# Substitutions in a nanobody directed at a DUF559 domain-containing protein

Target, a DUF559 domain-containing protein from Caulobacteraceae: MENTSDTVRNRAKRLRRTMGLSERRLWRLLRANQLDGLHFRRQHPLGPFFLDFYCHAARLVVEVDGGAHSIPGRSEQDRKRDQWLDERGVSTLRLPDHLVENDINGALFEIRRAITTRLGTTEQP

Starting nanobody: QVQLVESGGGSAQPGGSLRLSCAVSGSTSNIDSAGWFRQAPGKQRELVARIYAVSGNTNYADSVKGRFTISRDNGWNTVYLQSNSLKPEDSAVYYCNVRVFDPPNFEIASYWGQGTQVTVSS

Folding the sequences together gives this model.
Amino acid sequence: MENTSDTVRNRAKRLRRTMGLSERRLWRLLRANQLDGLHFRRQHPLGPFFLDFYCHAARLVVEVDGGAHSIPGRSEQDRKRDQWLDERGVSTLRLPDHLVENDINGALFEIRRAITTRLGTTEQP
Amino acid sequence: QVQLVESGGGSAQPGGSLRLSCAVSGSTSNIDSAGWFRQAPGKQRELVARIYAVSGNTNYADSVKGRFTISRDNGWNTVYLQSNSLKPEDSAVYYCNVRVFDPPNFEIASYWGQGTQVTVSS
């Protein structure tokens, strides 16, 4: 029997290995400091959670909300997670999977807005 | 696709100023950042300045800090480099660069101008 540490490590491996298409597509835009020079980490461990895309400079996590919407307890789990993160100064931007798939420009716009809010007002020249 | 045309280069005396402009035509809605690079004969191209669209943050090479200022208009149709207190070491071809997201193809692309010569007399 694996101990709790091994179980968490195995789950992290599976999450990284099975990253969905929408997450992979979004990662292509966020990787390598491509967005505003900001560093995003994917599947970042923080406390009991793995964050889809985490930007430490903005204290922002971007989550792609995959198609498990009818799983019992999912909304409550999301609320508890978001509250835990919020208490630690980390904001969550949750993007529906279909937004990423069908309107990637809209998804990018929402991410850029969230970053602006977290980093403050952009000065006009 | 975007196209970039630099202007404002030329000759200057040490201590003088030049204002470089980069006219950006085409689709500007997904610009991530704009920058100026320069290349002197026999040297590698180096970043001079960059300005980011979301944060408004700027980044400068150490050699130009306090002397050069990058800016842009609200629509990102023109990117400027105000180059003050010019030195002979600033002589180079200056290139405008714009990085633009192409989200439907899940890419970011770089576009370059043809360059404008800046010559500071010794």

The starting binder meets a target loop, Q34 to G37, and helical surfaces around R25 to L29 and I104 to T116. Its CDR1 and CDR2 loops gather near target D36 and R112, while CDR3 covers a largely hydrophobic patch including target L29, I104 and L108. Numbering is sequential along each chain rather than following an antibody scheme.

However plausible, the structures and binding effects described here are computed, not measured. Each trial modifies the working design, the best binder so far, and is compared with it.

## The loops facing target D36 and R112

Trial 1 combines Y52N and S55Q. Binder Y52 rests against target D36 and G37, and S55 hydrogen-bonds to D36. Carrying both, the binder is predicted to attach far less firmly. Its position becomes uncertain, perhaps through loss of the aromatic surface, the compact hydrogen-bonding side chain, or both.

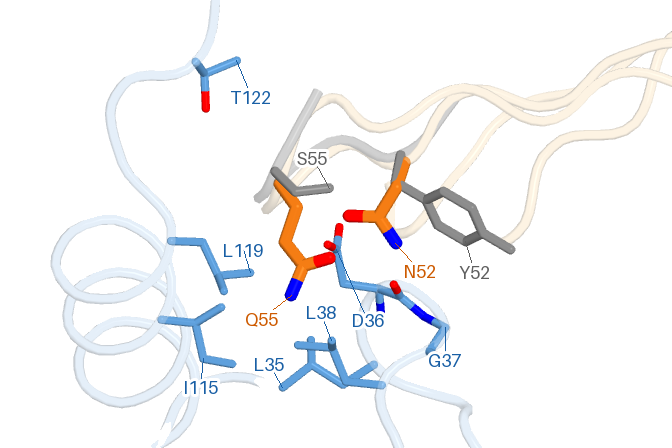
Y52N and S55Q overlaid on the earlier pose, with old side chains gray, new ones orange and target residues, including D36 and G37, blue. Throughout, dashed lines are the polar contacts of just the one model drawn; only those that persist from model to model count as bonds in the text.

Trial 2 makes T28D, S29G, V54G and P103G. Binder T28 has no steady contact and S29 grazes target R112; V54 lies against target D36, R112, I115 and T116, and P103 against I104, N105 and L108. When these are introduced, predicted binding declines sharply. No reliable pose emerges, and the glycines may both remove packing and loosen the loops.

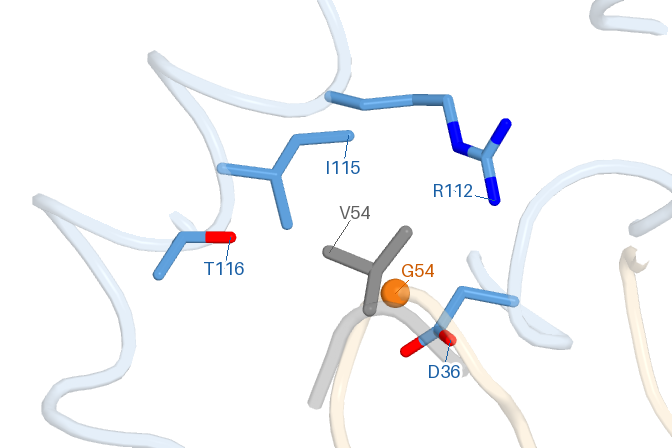
V54G overlaid on the earlier pose, beside target D36, R112, I115 and T116.

Trial 3 makes N30L, where the asparagine brushes target N105, L108 and R112. The variant is computed to bind more tightly and becomes the working design. Binder L30 only skims target L108 and R112, while binder F101 loses contact with target Q34. Leucine may suit this partly nonpolar surface, but the contacts do not explain the gain.

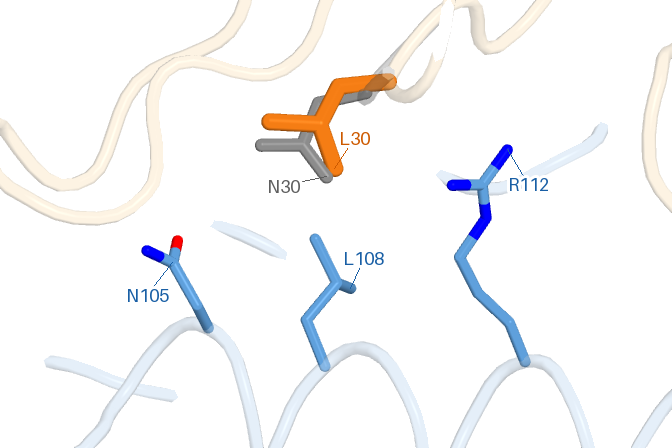
N30L beside target N105, L108 and R112.

## CDR3 and the adjacent CDR1

Trial 4 pairs F101Y with F106G. Binder F101 sits against target L29, L35 and L108; F106 covers R25, R28 and I104, with a backbone hydrogen bond to R28. The pair probably leaves the binder holding much less tightly, by prediction. With no dependable pose, either a hydroxyl among leucines or the loss of a large side chain could be responsible.

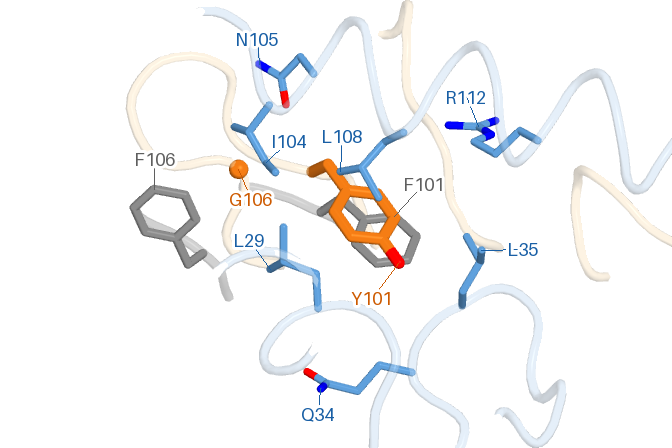
F101Y and F106G near target L29, L35, I104 and L108.

Trial 5 tests P103G alone, replacing the proline against target I104, N105 and L108. With glycine here, the binder is expected to attach far less firmly. It cannot be placed with confidence, suggesting that the proline ring supplies both nonpolar contact and useful stiffness in CDR3.

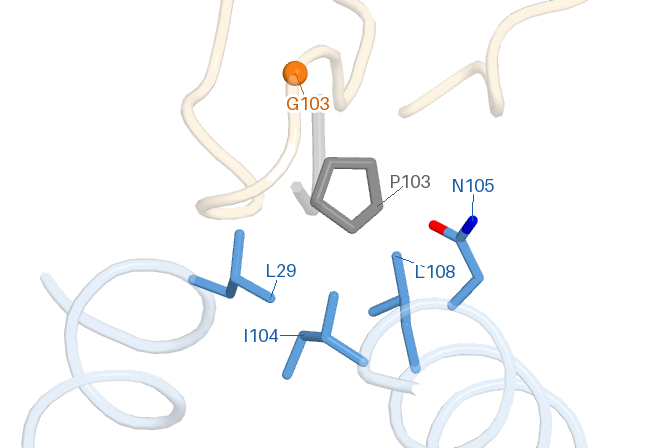
P103G overlaid on the earlier pose, beside target I104, N105 and L108.

Trial 6 combines L30G and N105Y. Binder L30 lightly touches target L108 and R112, and binder N105 grazes target R28. When both enter the working design, modelled binding falls steeply. The pose is uncertain, and such light original contacts do not explain the loss.

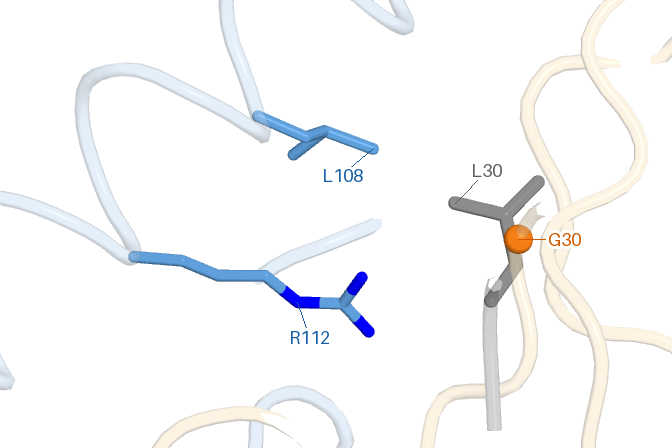
L30G beside target L108 and R112.

## CDR2 and its neighbours

Trial 7 makes I31E, Y52H, V54N and I108T. The backbone of binder I31 bonds to target R112, Y52 and V54 lie against target D36, V54 also meets the helix at I115, and I108 touches target Q34. This variant is predicted to bind much less tightly. No clear pose is found; every replacement is more polar, so lost hydrophobic packing is a plausible shared cause.

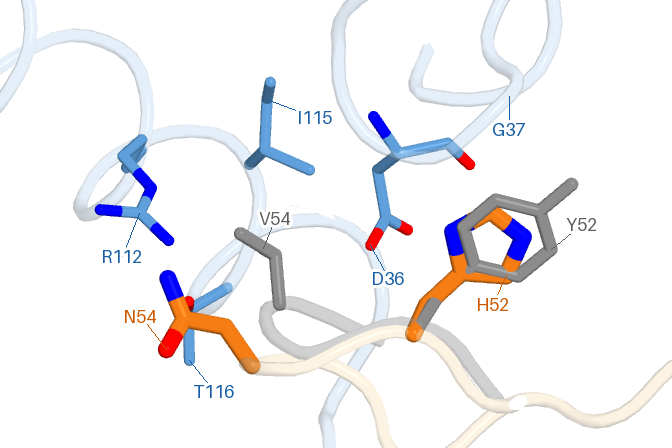
V54N and Y52H overlaid on the earlier pose, near target D36, G37, R112 and I115.

Trial 8 makes L30Y, V54N, S55D and P103L. Binder L30 skims target L108 and R112, V54 and S55 hydrogen-bond to target D36, and P103 meets target I104, N105 and L108. The set is expected to leave binding far weaker. Placement is again unreliable. An aspartate beside target D36 could be repelled, although no substitution is isolated here.

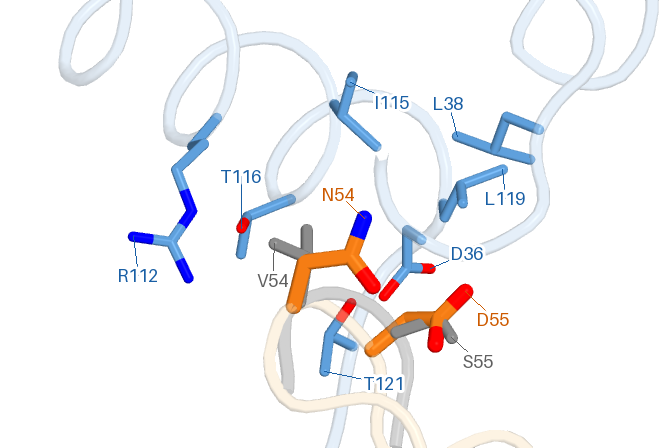
V54N and S55D overlaid on the earlier pose, near target D36, R112 and I115.

Trial 9 pairs A53K with F106L. Binder A53 brushes target D36 and R112, while F106 lies against R25, R28 and I104. Carrying these, the binder is predicted to attach more firmly, and both are kept. Binder L106 retains contact with target R25 and R28, including the backbone hydrogen bond, but no longer rests on I104. Binder K53 sits near the like charge of target R112. Leucine appears sufficient against the arginines' nonpolar stems, but these contacts do not account for the improvement.

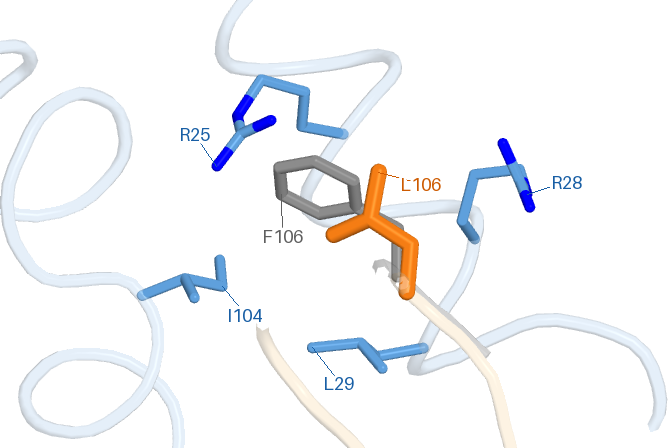
F106L beside target R25, R28, L29 and I104.

Trial 10 tests D32I. Binder D32 rests against target L35 and hydrogen-bonds to the backbone of D36, despite their neighbouring negative charges. When isoleucine is introduced, computed binding declines greatly. The pose becomes doubtful, which suggests that the hydrogen bond is worth more than relief from charge repulsion.

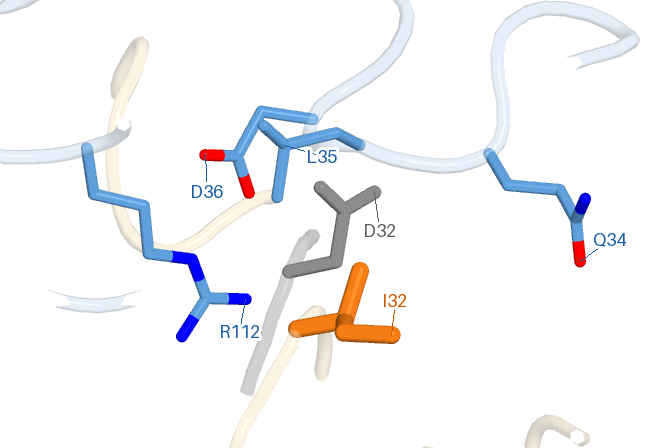
D32I beside target Q34, L35, D36 and R112.

Trial 11 tests G56T, at a glycine that just reaches target T121. The variant is predicted to bind far less tightly than the working design. Binder T56 makes no lasting target contact. Its branching close to the backbone might strain CDR2, but the contacts alone offer no explanation.

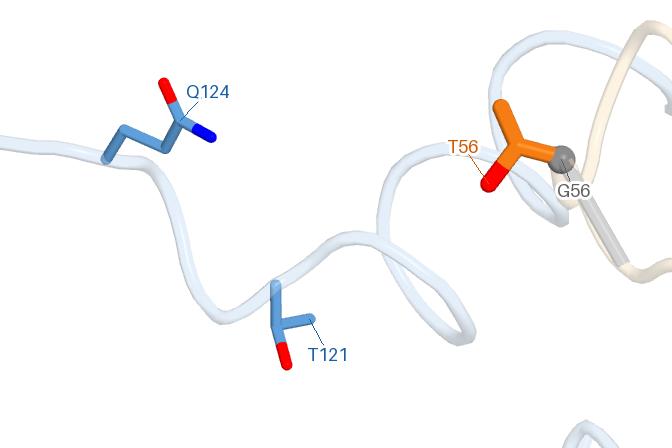
G56T near target T121 and Q124.

## Binder positions 54 and 101 and their surroundings

Trial 12 combines V54L and P103A. Binder V54 contacts target D36, R112, I115 and T116, and P103 now meets target I104 and N105. Together they are expected to leave the binder holding much less tightly. No trustworthy pose results. Given trial 5, losing the proline is a likely cause, though the pair cannot be separated here.

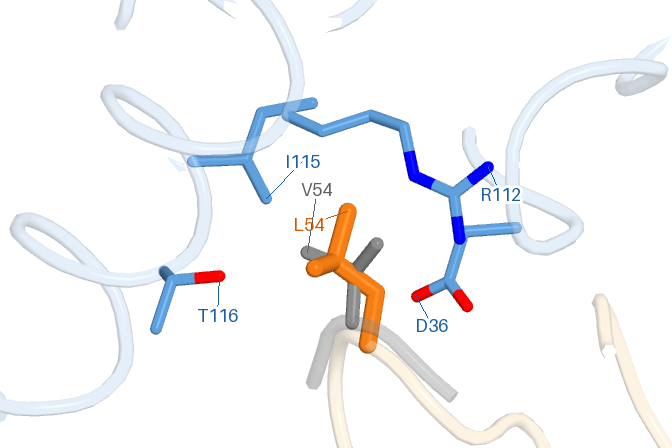
V54L beside target D36, R112, I115 and T116.

Trial 13 tests F101Y alone, at the ring lying against target L29, L35 and L108. With tyrosine, the binder is predicted to attach far less firmly. Its placement is uncertain, probably because the added hydroxyl crowds these leucines or lacks a polar partner. This substitution could by itself account for trial 4.

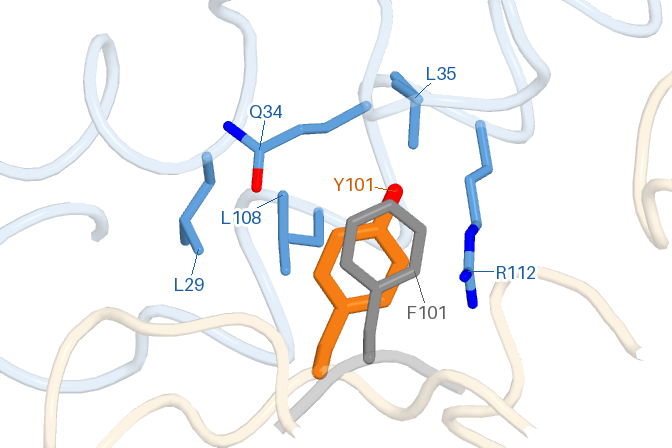
F101Y beside target L29, L35 and L108.

Trial 14 makes S29I, V54L, G56Q and E107R. The backbone of binder S29 now bonds to target R112, and V54 lies between target D36 and the helix at I115. Binder G56 grazes target T121, and E107 grazes R28 and L29. When these are introduced, predicted binding improves, and all are carried forward.

Binder I29 keeps the backbone bond. L54 retains its bond to target D36 and its packing against D36, R112 and I115, trading T116 contact for a backbone bond to T121. Binder K53 gains a backbone bond to D36, while Q56 and R107 merely brush target E123 and L29, respectively. The added bonds may seat CDR2 better, but no single substitution can be credited. Leucine is evidently tolerated at 54, pointing further to P103A in trial 12.

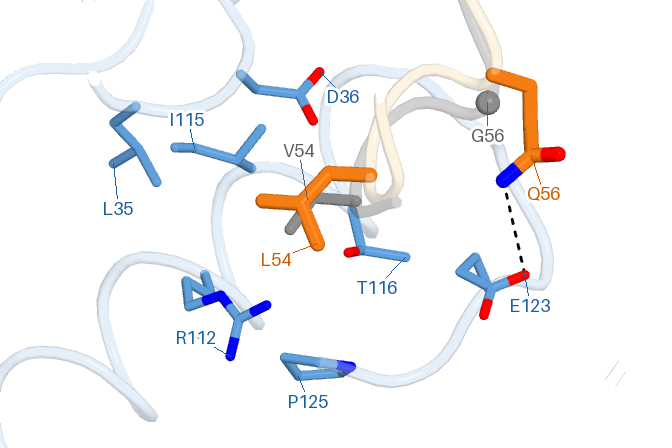
V54L and G56Q near target D36, R112, I115 and E123.

Trial 15 tests L54G, removing the side chain against target D36, R112 and I115. This variant is computed to bind much less tightly. It has no reliable pose, so a backbone capable of hydrogen bonding seems insufficient without nonpolar bulk.

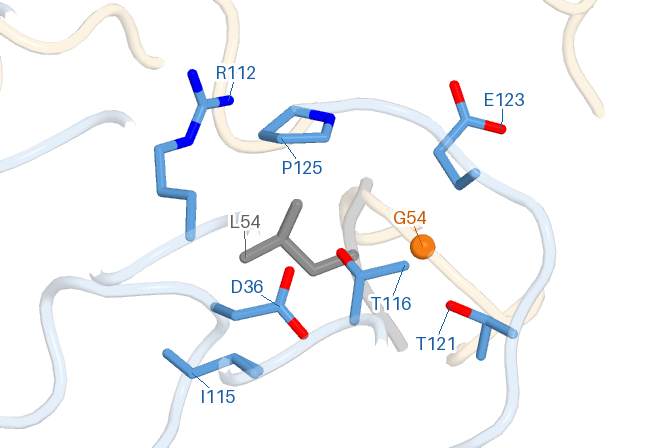
L54G overlaid on the earlier pose, near target D36, R112, I115 and T121.

Trial 16 pairs L30I with I108H. Binder L30 skims target N105, L108 and R112, and binder I108 lies against target Q34. The pair is expected to leave binding far weaker. The pose is unresolved; altered branching at 30 or a polar ring at 108 could be the cause.

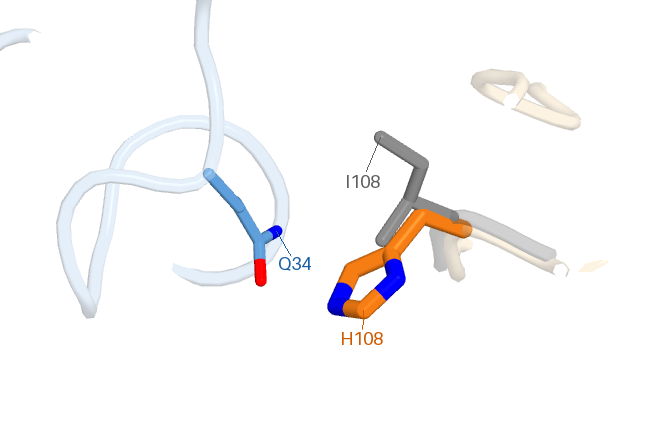
I108H overlaid on the earlier pose, beside target Q34.

Trial 17 makes L30A, I31Q, D32R and F101Y. Binder L30 and I31 adjoin target R112, D32 bonds to the target D36 backbone, and F101 meets target L29, L35 and L108. Carrying these, the binder is predicted to attach far less firmly. No convincing pose appears. F101Y was harmful alone, so little can be inferred about the others.

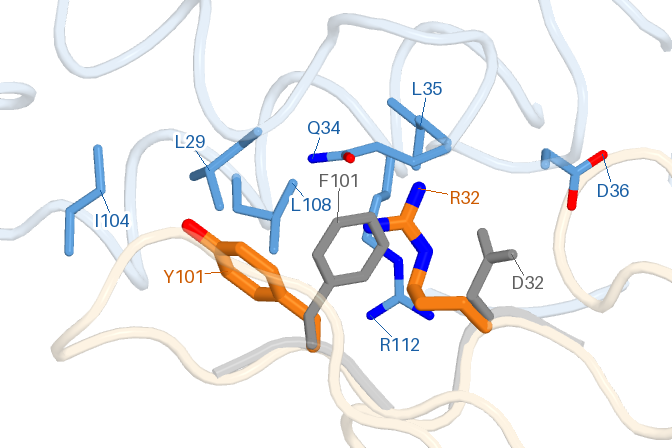
D32R and F101Y overlaid on the earlier pose, near target L29, L35, D36 and L108.

Trial 18 tests L54F, at the leucine against target D36, R112 and I115. When phenylalanine is introduced, modelled binding drops sharply. The binder's position is uncertain, and the rigid ring is probably too bulky for a space that accepts valine or leucine.

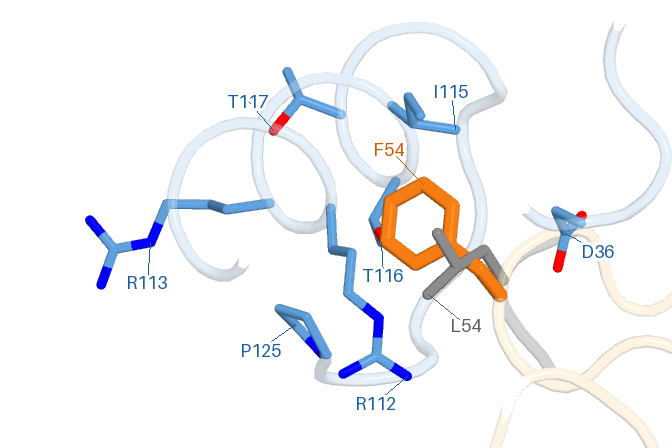
L54F beside target D36, R112, I115 and T116.

## The assembled interface

The best design comes from trial 14 and carries S29I, N30L, A53K, V54L, G56Q, F106L and E107R. It is predicted to bind far more tightly than the starting nanobody, with a confidently modelled interface.

Its sequence: QVQLVESGGGSAQPGGSLRLSCAVSGSTILIDSAGWFRQAPGKQRELVARIYKLSQNTNYADSVKGRFTISRDNGWNTVYLQSNSLKPEDSAVYYCNVRVFDPPNLRIASYWGQGTQVTVSS

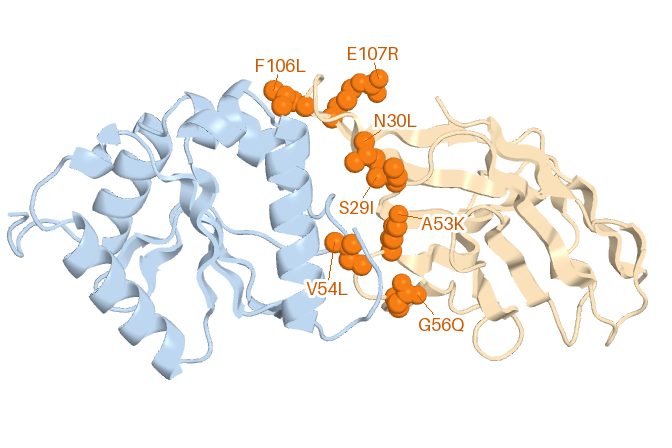
The whole final complex, with the target pale blue, the binder pale orange and side chains that differ from the start as orange spheres.

## What the target favors

At the target's hydrophobic patch, the predictions favor binder F101 against L29, L35 and L108, and P103 against I104 and N105. Binder position 106 accepts leucine or phenylalanine against target R25, R28 and I104. Leucine is preferred to asparagine at binder position 30, despite its light contact.

Around target D36, they favor a medium-sized aliphatic side chain at binder position 54, a hydrogen-bonding aspartate at 32, and backbone bonds from 53 to 55. Binder Y52, S55 and I108 also contact this target loop, though they are never varied alone. The backbones of binder I29 and I31 hold target R112. At the edge, target E123 meets binder K53, forms a salt bridge with framework R72 and hydrogen-bonds to framework W76.

The predictions argue against tyrosine at binder position 101, loss of the proline at 103, glycine or phenylalanine at 54, isoleucine at 32 and threonine at 56. Overall, they favor closely fitted nonpolar side chains with the hydrogen bonds to target D36 and R112 preserved.